Engineer: The target is PqqD, coenzyme PQQ synthesis protein D, from Microbacteriaceae, possibly just one domain: MRVADGVGIEVDGDVVYAAPLPDGPIMVLQGVAALIWTVSAGLERGDVAGVVAERTGADVASIRADIDAFLREMLERGLLVED

The starting binder is an antibody Fv: VH: QVQLQESGPGLVKPSETLSLTCTVSGGSISSRGVSWGWIRQPPGKGLEWIGSINHRGRTFYNPSLKSRVTISVDTSKNQFSLKMNSMTAADTAVYYCARLEERLSSGLIAIFYADFDYWGQGTLVTVSS VL: QSALTQPPSVSGAPGQRVAISCTGSSALIGPYTYVHWYQQLPRTAPKLLIYGNDKRASGVPDRFSGSQSGTSASLVITGLQPEDEADYFCQSQLGMSRVQVFGTGTKVTVL

Computed backbone of the complex, before any changes:
Amino acid sequence: MRVADGVGIEVDGDVVYAAPLPDGPIMVLQGVAALIWTVSAGLERGDVAGVVAERTGADVASIRADIDAFLREMLERGLLVED
Amino acid sequence: QVQLQESGPGLVKPSETLSLTCTVSGGSISSRGVSWGWIRQPPGKGLEWIGSINHRGRTFYNPSLKSRVTISVDTSKNQFSLKMNSMTAADTAVYYCARLEERLSSGLIAIFYADFDYWGQGTLVTVSS
Amino acid sequence: QSALTQPPSVSGAPGQRVAISCTGSSALIGPYTYVHWYQQLPRTAPKLLIYGNDKRASGVPDRFSGSQSGTSASLVITGLQPEDEADYFCQSQLGMSRVQVFGTGTKVTVL
């Protein structure tokens, strides 16, 4: 997965700001959302939940549905694309 | 309660520079989660945003005015200011300062937005020979 | 000029319902946008009424409500009162440039 063409990114500390350029809404990712965003770059969609689980100490089975729903929303909002 | 008050000259000659100051009381100009803006309203007309400055000093300007506008902050006086060069009769308006409350929507992917929740009373600036 | 369009005027009798539309491009009014509404009484500064599409500012009566659907936002005043006679402006923001856009304004007349 990678950032969609035409999306502007700004990072301020642990907070990610993403907007479809030039005039799209400013989307703000913090906490777990910022972690999922950071992990997603360069991974296949199906691999993201495993990496997040490893980094957070969570059980992958307990978080997979939420990770998958979040990635689906990022794709629908046009922030990420699959290869 | 946060209060804002504009100050500056009510009369400016054509081609000269307007300088206005907004004094903030009941809150700190350096507060996180707010920005500070200037809005004008020509007599009998609508509202036009001029520009804003956030707590870190980053400025945002109306593209139609950007070439002649500067907004700045003086934290020691709890004030922010507007300078507008090359004034013409078309710039005659009531000038307001206002607080821009910065907000995040609910949800994992939040949307940043902002509203003007406190306004000064406004000051009329006339551009005349 | 603003890219947010409102009707120039609306009118109603006391106790009636009036609605004010605000329309613009999908960048200004769309799925992930937030519209705010301001009341300006004669010779006074604007006052925030509605923020975030549908949230009333502190002290605003519940006869004022806001909504957003598609590329349109609406301010509704029910139980119209003489003190509601004022100008009303919508406002939204463009993208990361954070350009603030006010609507063209609507004069509400109470008959």

Where does it sit?

Analyst: Along the strand and loop spanning target D23 to V28, between a helical face around F70 and R77 and the acidic E10 and D12. Binder residues carry H: or L: for heavy or light chain, numbered sequentially along each, and target residues have no prefix. All structures and binding effects here are computed from modelled interfaces, not measured.

Engineer: Is H:A110->P/H:I111->T/L:M96->I expected to keep, gain or lose binding?

Analyst: Likely to lose it. Originally, H:A110 in CDR-H3 hydrogen-bonds backbone to backbone with V28, H:I111 rests on M27, and L:M96 in CDR-L3 touches E10, A19 and I26. The variant has no reliable pose, so no single mutation can be blamed.

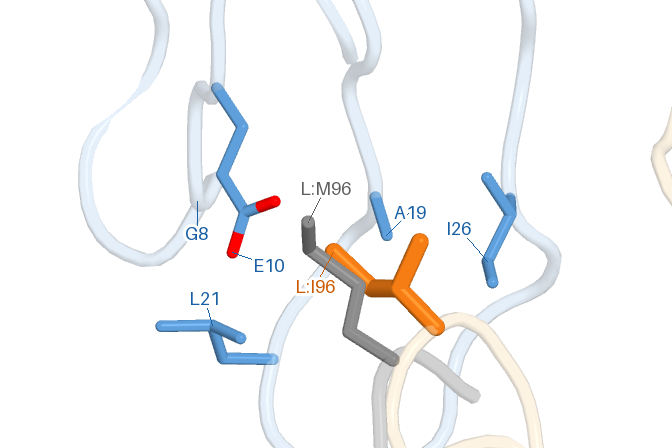
L:M96->I overlaid on the earlier pose near E10, A19 and I26, with the old side chain gray, the new orange and target residues blue. In every panel, a dashed line is a polar contact in that particular model; only those that persist from model to model count as bonds in the text.

Engineer: I need to at least match the running best. Does H:L108->I/H:I109->L clear that bar?

Analyst: No, it is predicted to fall short. H:L108 lies against F70, while H:I109 nestles among M27, F70, E73, M74 and R77. Both stay hydrophobic, yet the docking becomes uncertain, perhaps because branching matters here.

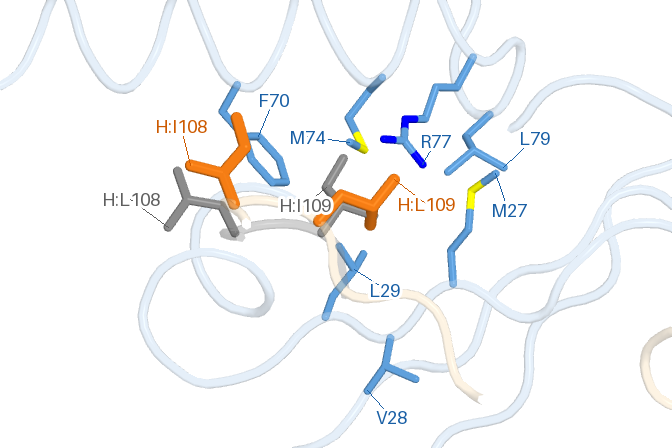
H:L108->I/H:I109->L near M27, F70 and M74.

Engineer: Would ordering H:A110->R/H:F112->G give me a better binder?

Analyst: No, a worse one by prediction, with no dependable placement. H:F112 holds I26 through both packing and a backbone hydrogen bond. Glycine removes that side chain and may loosen the loop, while arginine adds bulk and charge by V28.

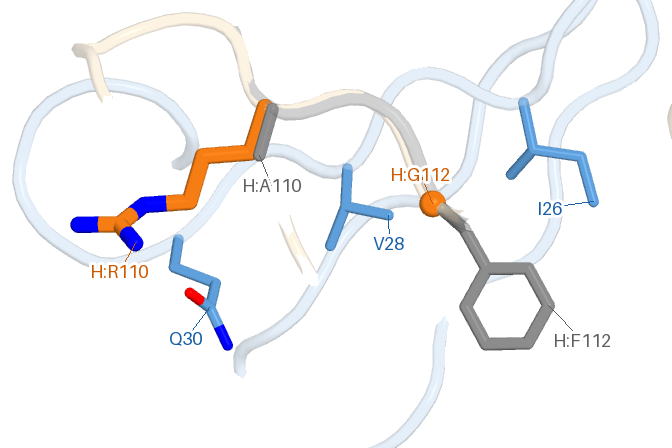
H:A110->R/H:F112->G near I26 and V28.

Engineer: Predict the consequence of H:I109->Y/L:M96->H for target engagement.

Analyst: Probably weaker engagement, and the pose is unresolved. Tyrosine may be too large for the space by M27 and M74, and histidine too polar for A19 and I26.

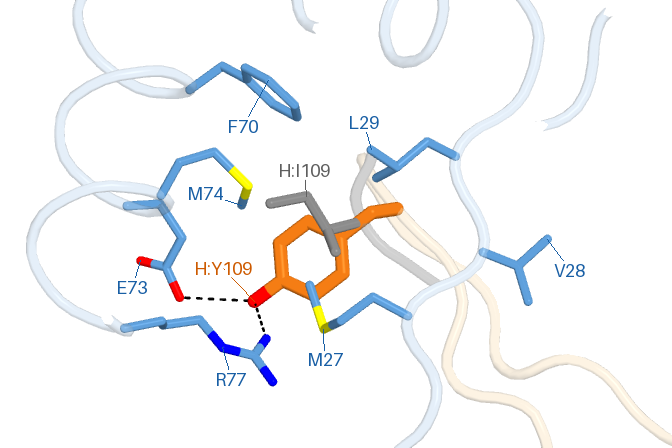
H:I109->Y near M27, F70 and M74.

Engineer: Should H:L104->D/L:Y32->F/L:G95->P keep, gain or lose binding?

Analyst: Likely lose it, with no trustworthy pose. Aspartate puts charge where H:L104 covers hydrophobic V28. L:Y32, in CDR-L1 against P25, M27 and R77, loses its hydroxyl. Proline constrains the backbone where L:G95 hydrogen-bonds to D23.

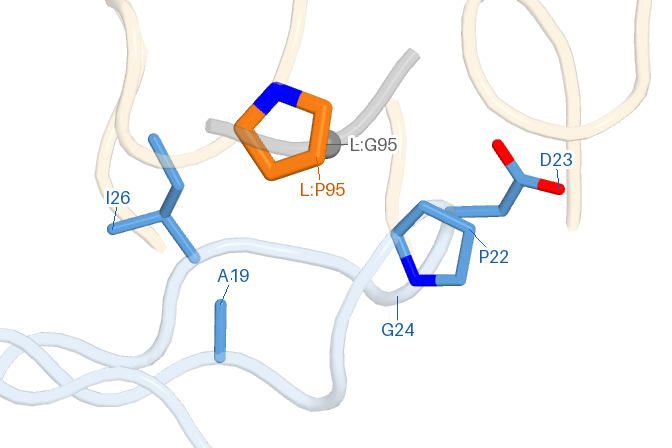
L:G95->P near D23 and G24.

Engineer: Does H:R58->K/H:I109->D/H:A110->M measure up to the running best?

Analyst: No, it is expected to fall short and finds no settled position. Lysine retains the charge behind the salt bridge from H:R58 in CDR-H2 to E10. Aspartate among M27, F70 and M74 seems more costly, though methionine beside V28 could contribute.

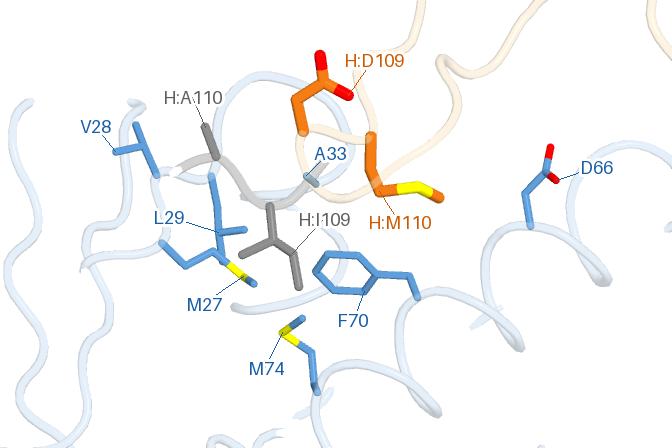
H:I109->D/H:A110->M near M27, V28 and F70.

Engineer: Would L:M96->L/L:S97->G be a better binder to order?

Analyst: No, the prediction is worse, and its placement is unclear. Leucine preserves hydrophobicity near A19 and I26, and L:S97 has no consistent target contact, so the contacts leave this unexplained.

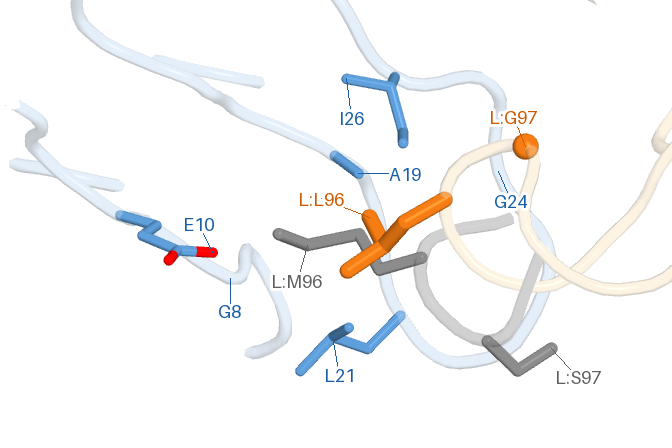
L:M96->L/L:S97->G near E10, A19 and I26.

Engineer: What does H:L108->G/L:L94->I/L:G95->V do to engagement?

Analyst: Probably weakens it, leaving no convincing pose. Glycine gives up the side chain covering F70. L:L94 and L:G95 both meet D23, and adjacent beta-branched replacements may strain that turn.

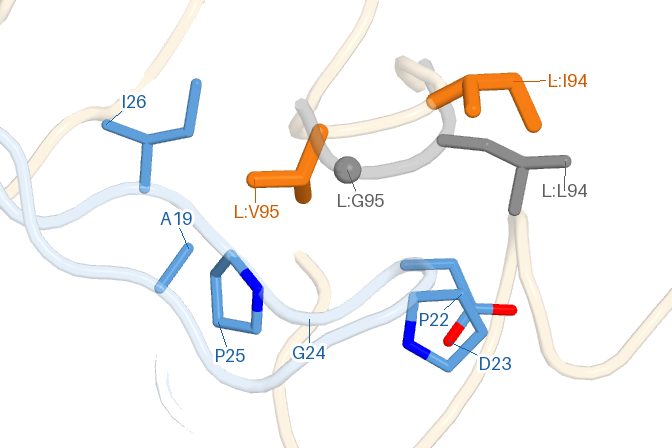
L:L94->I/L:G95->V near D23 and G24.

Engineer: Do you expect H:L104->I/H:L108->I/L:G95->V to keep, gain or lose binding?

Analyst: Likely to lose it, and the arrangement is again uncertain. The isoleucines alter shape where leucines meet V28 and F70. Valine may restrict the backbone that reaches D23, but its effect is not isolated.

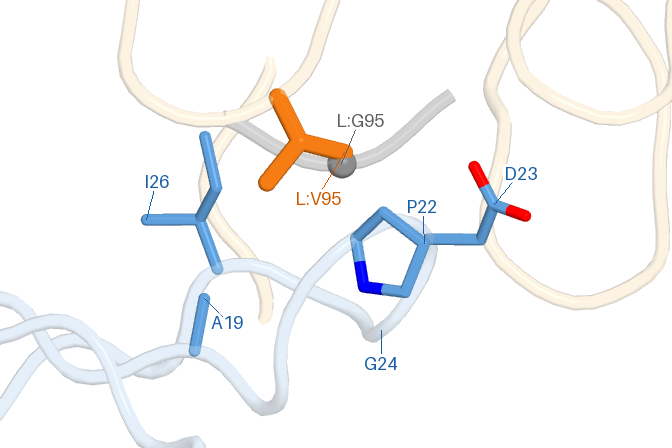
L:G95->V near D23, G24 and I26.

Engineer: Is H:R56->F/H:L104->F at least as good as the running best?

Analyst: No, it is predicted to fall short, without a reliable pose. Phenylalanine cannot reproduce the salt bridge from H:R56 in CDR-H2 to D12, and the other ring may crowd V28.

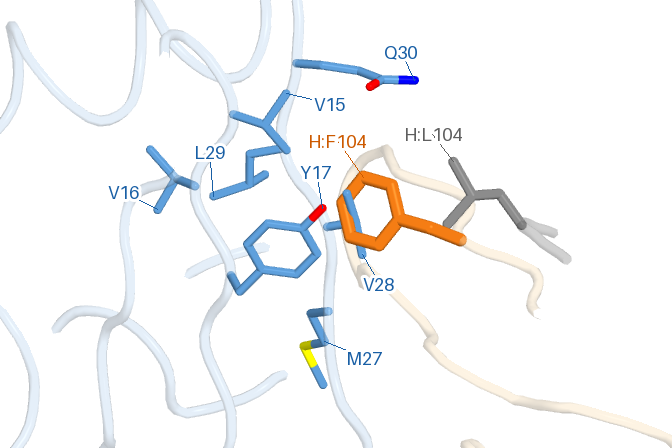
H:L104->F overlaid on the earlier pose near Y17, V28 and Q30.

Engineer: Would ordering H:R58->N/H:I111->M/L:Y32->S get me something better?

Analyst: No, a worse binder is expected, with the docking in doubt. Asparagine lacks the charge that pairs with E10, serine lacks the ring that covers P25 and R77, and methionine is more flexible against M27. Any could matter.

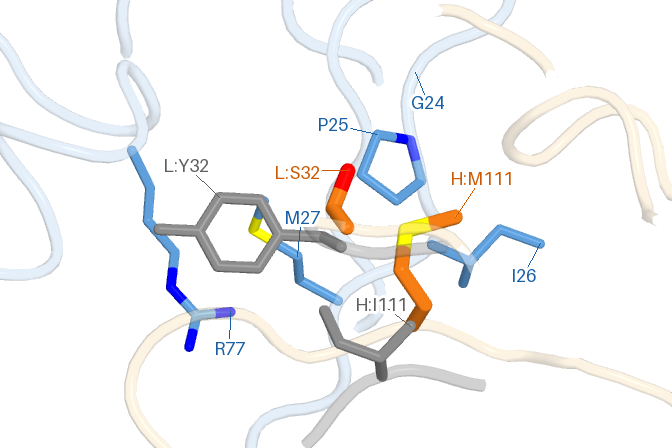
H:I111->M/L:Y32->S overlaid on the earlier pose near P25, M27 and R77.

Engineer: Predict how H:R56->K/L:M96->L affects engagement.

Analyst: Probably stronger engagement, making this the running best. Lysine maintains the D12 salt bridge. Leucine stays on A19 and I26 but lets go of E10, and its compact shape may suit that hydrophobic patch. Since it fared worse alongside L:S97->G, context seems to matter.

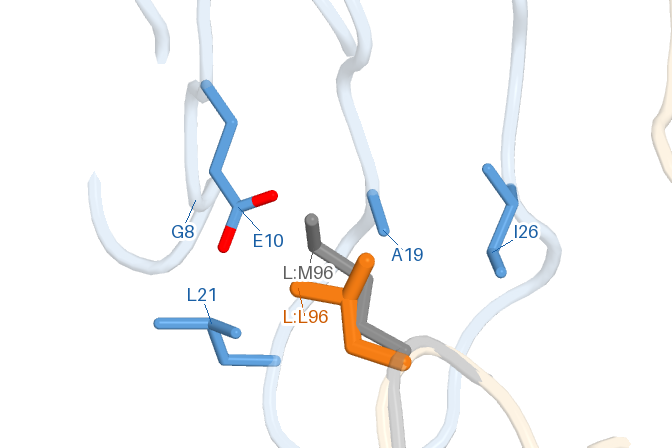
L:M96->L near E10, A19 and I26.

Engineer: From there, is H:L108->V/L:Y32->H/L:G95->D expected to keep, gain or lose binding?

Analyst: Likely to lose a great deal, and no clear pose emerges. Valine has less reach toward F70, histidine offers P25 a smaller, more polar ring, and aspartate may be repelled by D23.

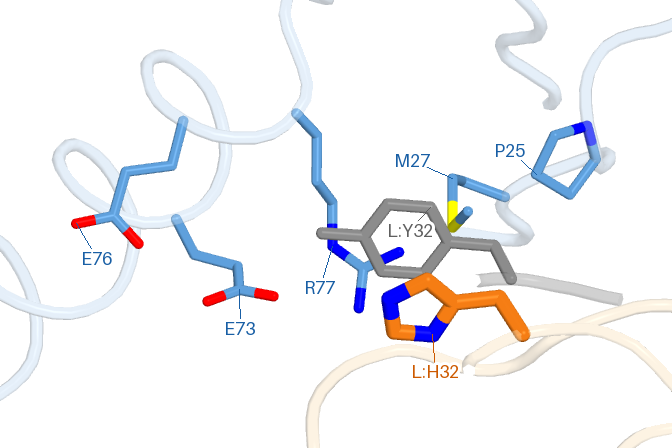
L:Y32->H near P25, M27 and R77.

Engineer: Does H:L104->V/H:I111->V match the running best?

Analyst: No, it is predicted to fall short. H:V104 still meets V28, but H:V111 only grazes M27 and its neighbours, where isoleucine sat firmly. That suggests the extra carbon is useful, although both residues shrink together.

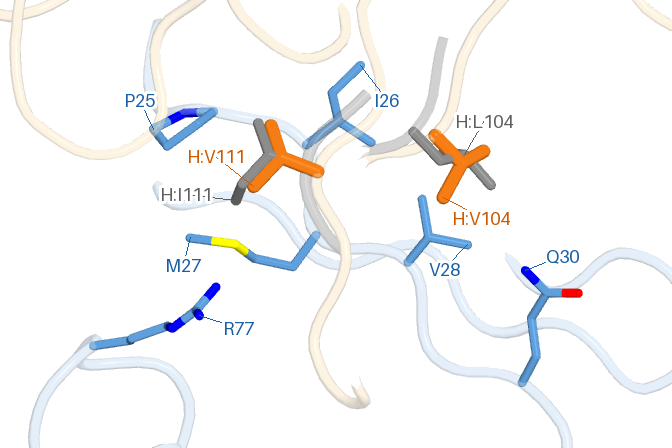
H:L104->V/H:I111->V near M27 and V28.

Engineer: Would ordering H:A110->P/H:F112->L give me a better binder?

Analyst: Yes, a far better one by prediction, and it becomes the running best. The backbone hydrogen bonds to V28 and I26 survive, and H:L112 packs against Y17 as well as I26. Elsewhere H:L108 gains A69, H:I111 gains P25 and L:L96 gains G8, while H:I109 leaves F70 and L:Y32 leaves M27.

Proline can still accept a hydrogen bond through its carbonyl and may stiffen the loop in a useful shape. It also appeared in the first variant, which lost ground, so any benefit seems to depend on its partners.

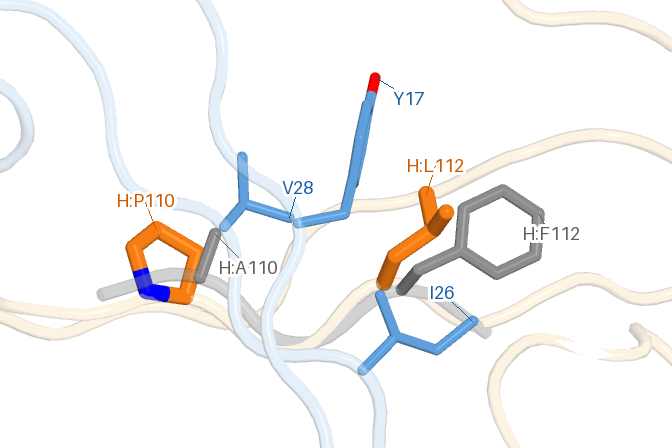
H:A110->P/H:F112->L near Y17, I26 and V28.

Engineer: What consequence do you predict for H:G57->R/L:L94->V/L:S97->G?

Analyst: Probably stronger engagement, so these mutations carry forward too. L:V94 lies against D23 as leucine did, and neither H:57 nor L:97 touches the target consistently, before or after. The contacts do not explain the gain, though loop shape or added positive charge near an acidic surface might.

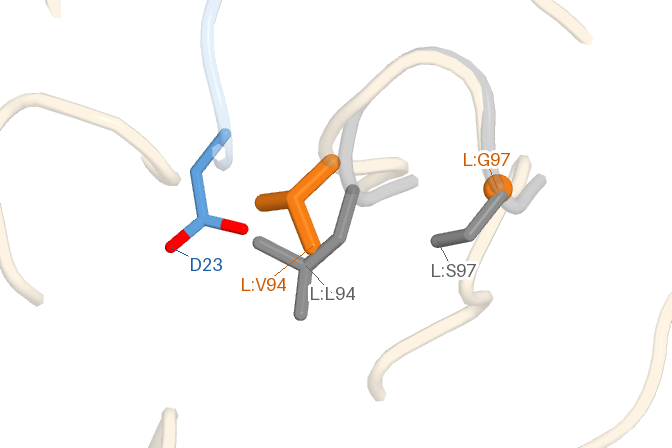
L:L94->V/L:S97->G near D23.

Engineer: Should L:Y32->L/L:G95->T keep, gain or lose binding?

Analyst: Likely lose it, by a wide margin. In the running best, L:Y32 spans P25 and R77, and L:G95 bonds to the backbones of D23 and G24. Leucine keeps only P25. Threonine hydrogen-bonds to G24 and packs against G24 and I26, but drops the D23 bond. H:I109 also stops packing against R77, and L:L96 loses an E10 contact it had recovered, suggesting a wider shift.

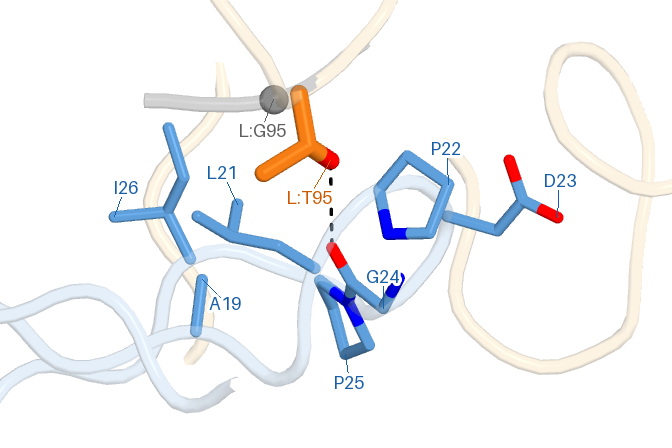
L:G95->T near D23, G24 and I26.

Engineer: Does L:Y32->E/L:G95->H/L:R98->M clear the bar set by the running best?

Analyst: No, it is predicted to fall far short. Glutamate retains P25 and forms a salt bridge with R77, but histidine merely brushes D23, losing glycine's backbone bonds. L:R98 pairs with E10 and rests on I26, whereas methionine hardly reaches I26 and has no charge.

H:L108 picks up E73 and L:L96 picks up L21, but packing is lost between H:I109 and R77, H:L112 and Y17, and L:L96 and G8. The new salt bridge apparently cannot offset so much.

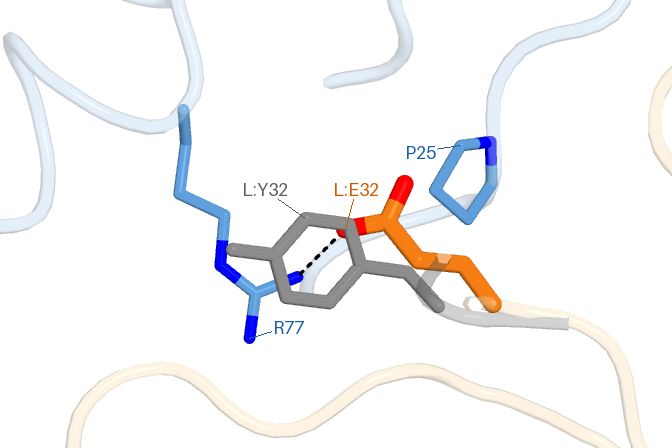
L:Y32->E near P25 and R77.

Engineer: Which design is best overall?

Analyst: The one carrying H:R56->K/H:G57->R/H:A110->P/H:F112->L/L:L94->V/L:M96->L/L:S97->G. It has a confidently modelled interface and is predicted to bind far better than the start: VH: QVQLQESGPGLVKPSETLSLTCTVSGGSISSRGVSWGWIRQPPGKGLEWIGSINHKRRTFYNPSLKSRVTISVDTSKNQFSLKMNSMTAADTAVYYCARLEERLSSGLIPILYADFDYWGQGTLVTVSS VL: QSALTQPPSVSGAPGQRVAISCTGSSALIGPYTYVHWYQQLPRTAPKLLIYGNDKRASGVPDRFSGSQSGTSASLVITGLQPEDEADYFCQSQVGLGRVQVFGTGTKVTVL

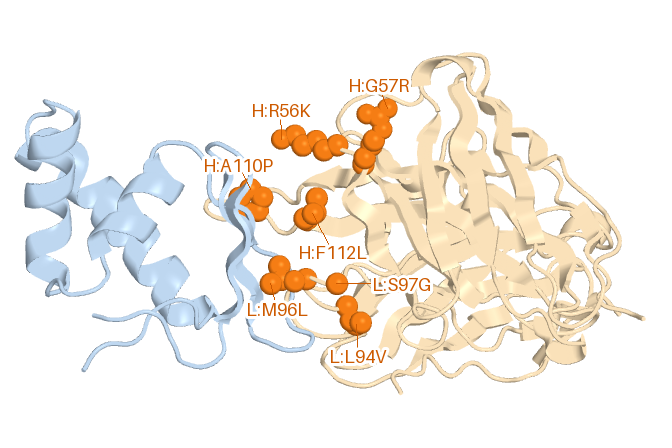
The whole final complex, target pale blue and binder pale orange, with side chains that differ from the start as orange spheres.

Engineer: What does this target want from a binder?

Analyst: The predictions favor a hydrophobic CDR-H3 whose backbone pairs with I26 and V28, best achieved with H:P110 and H:L112 together. Around them, they favor H:L104 on V28, H:L108 on A69 and F70, H:I111 on P25 and M27, and H:I109 among M27, L29, M74 and R77.

On the light chain, they favor the ring of L:Y32 across P25 and R77, the bare backbone of L:G95 against D23 and G24, and aliphatic L:L96 on A19 and I26. Positive side chains suit the acidic edge, with H:K56 at D12 and both H:R58 and L:R98 at E10.

They disfavor replacing H:L104, H:L108, H:I109, H:I111, L:Y32 or L:G95, even conservatively, and removing those positive charges. Because mutations always came in groups, these preferences are inferences from combinations.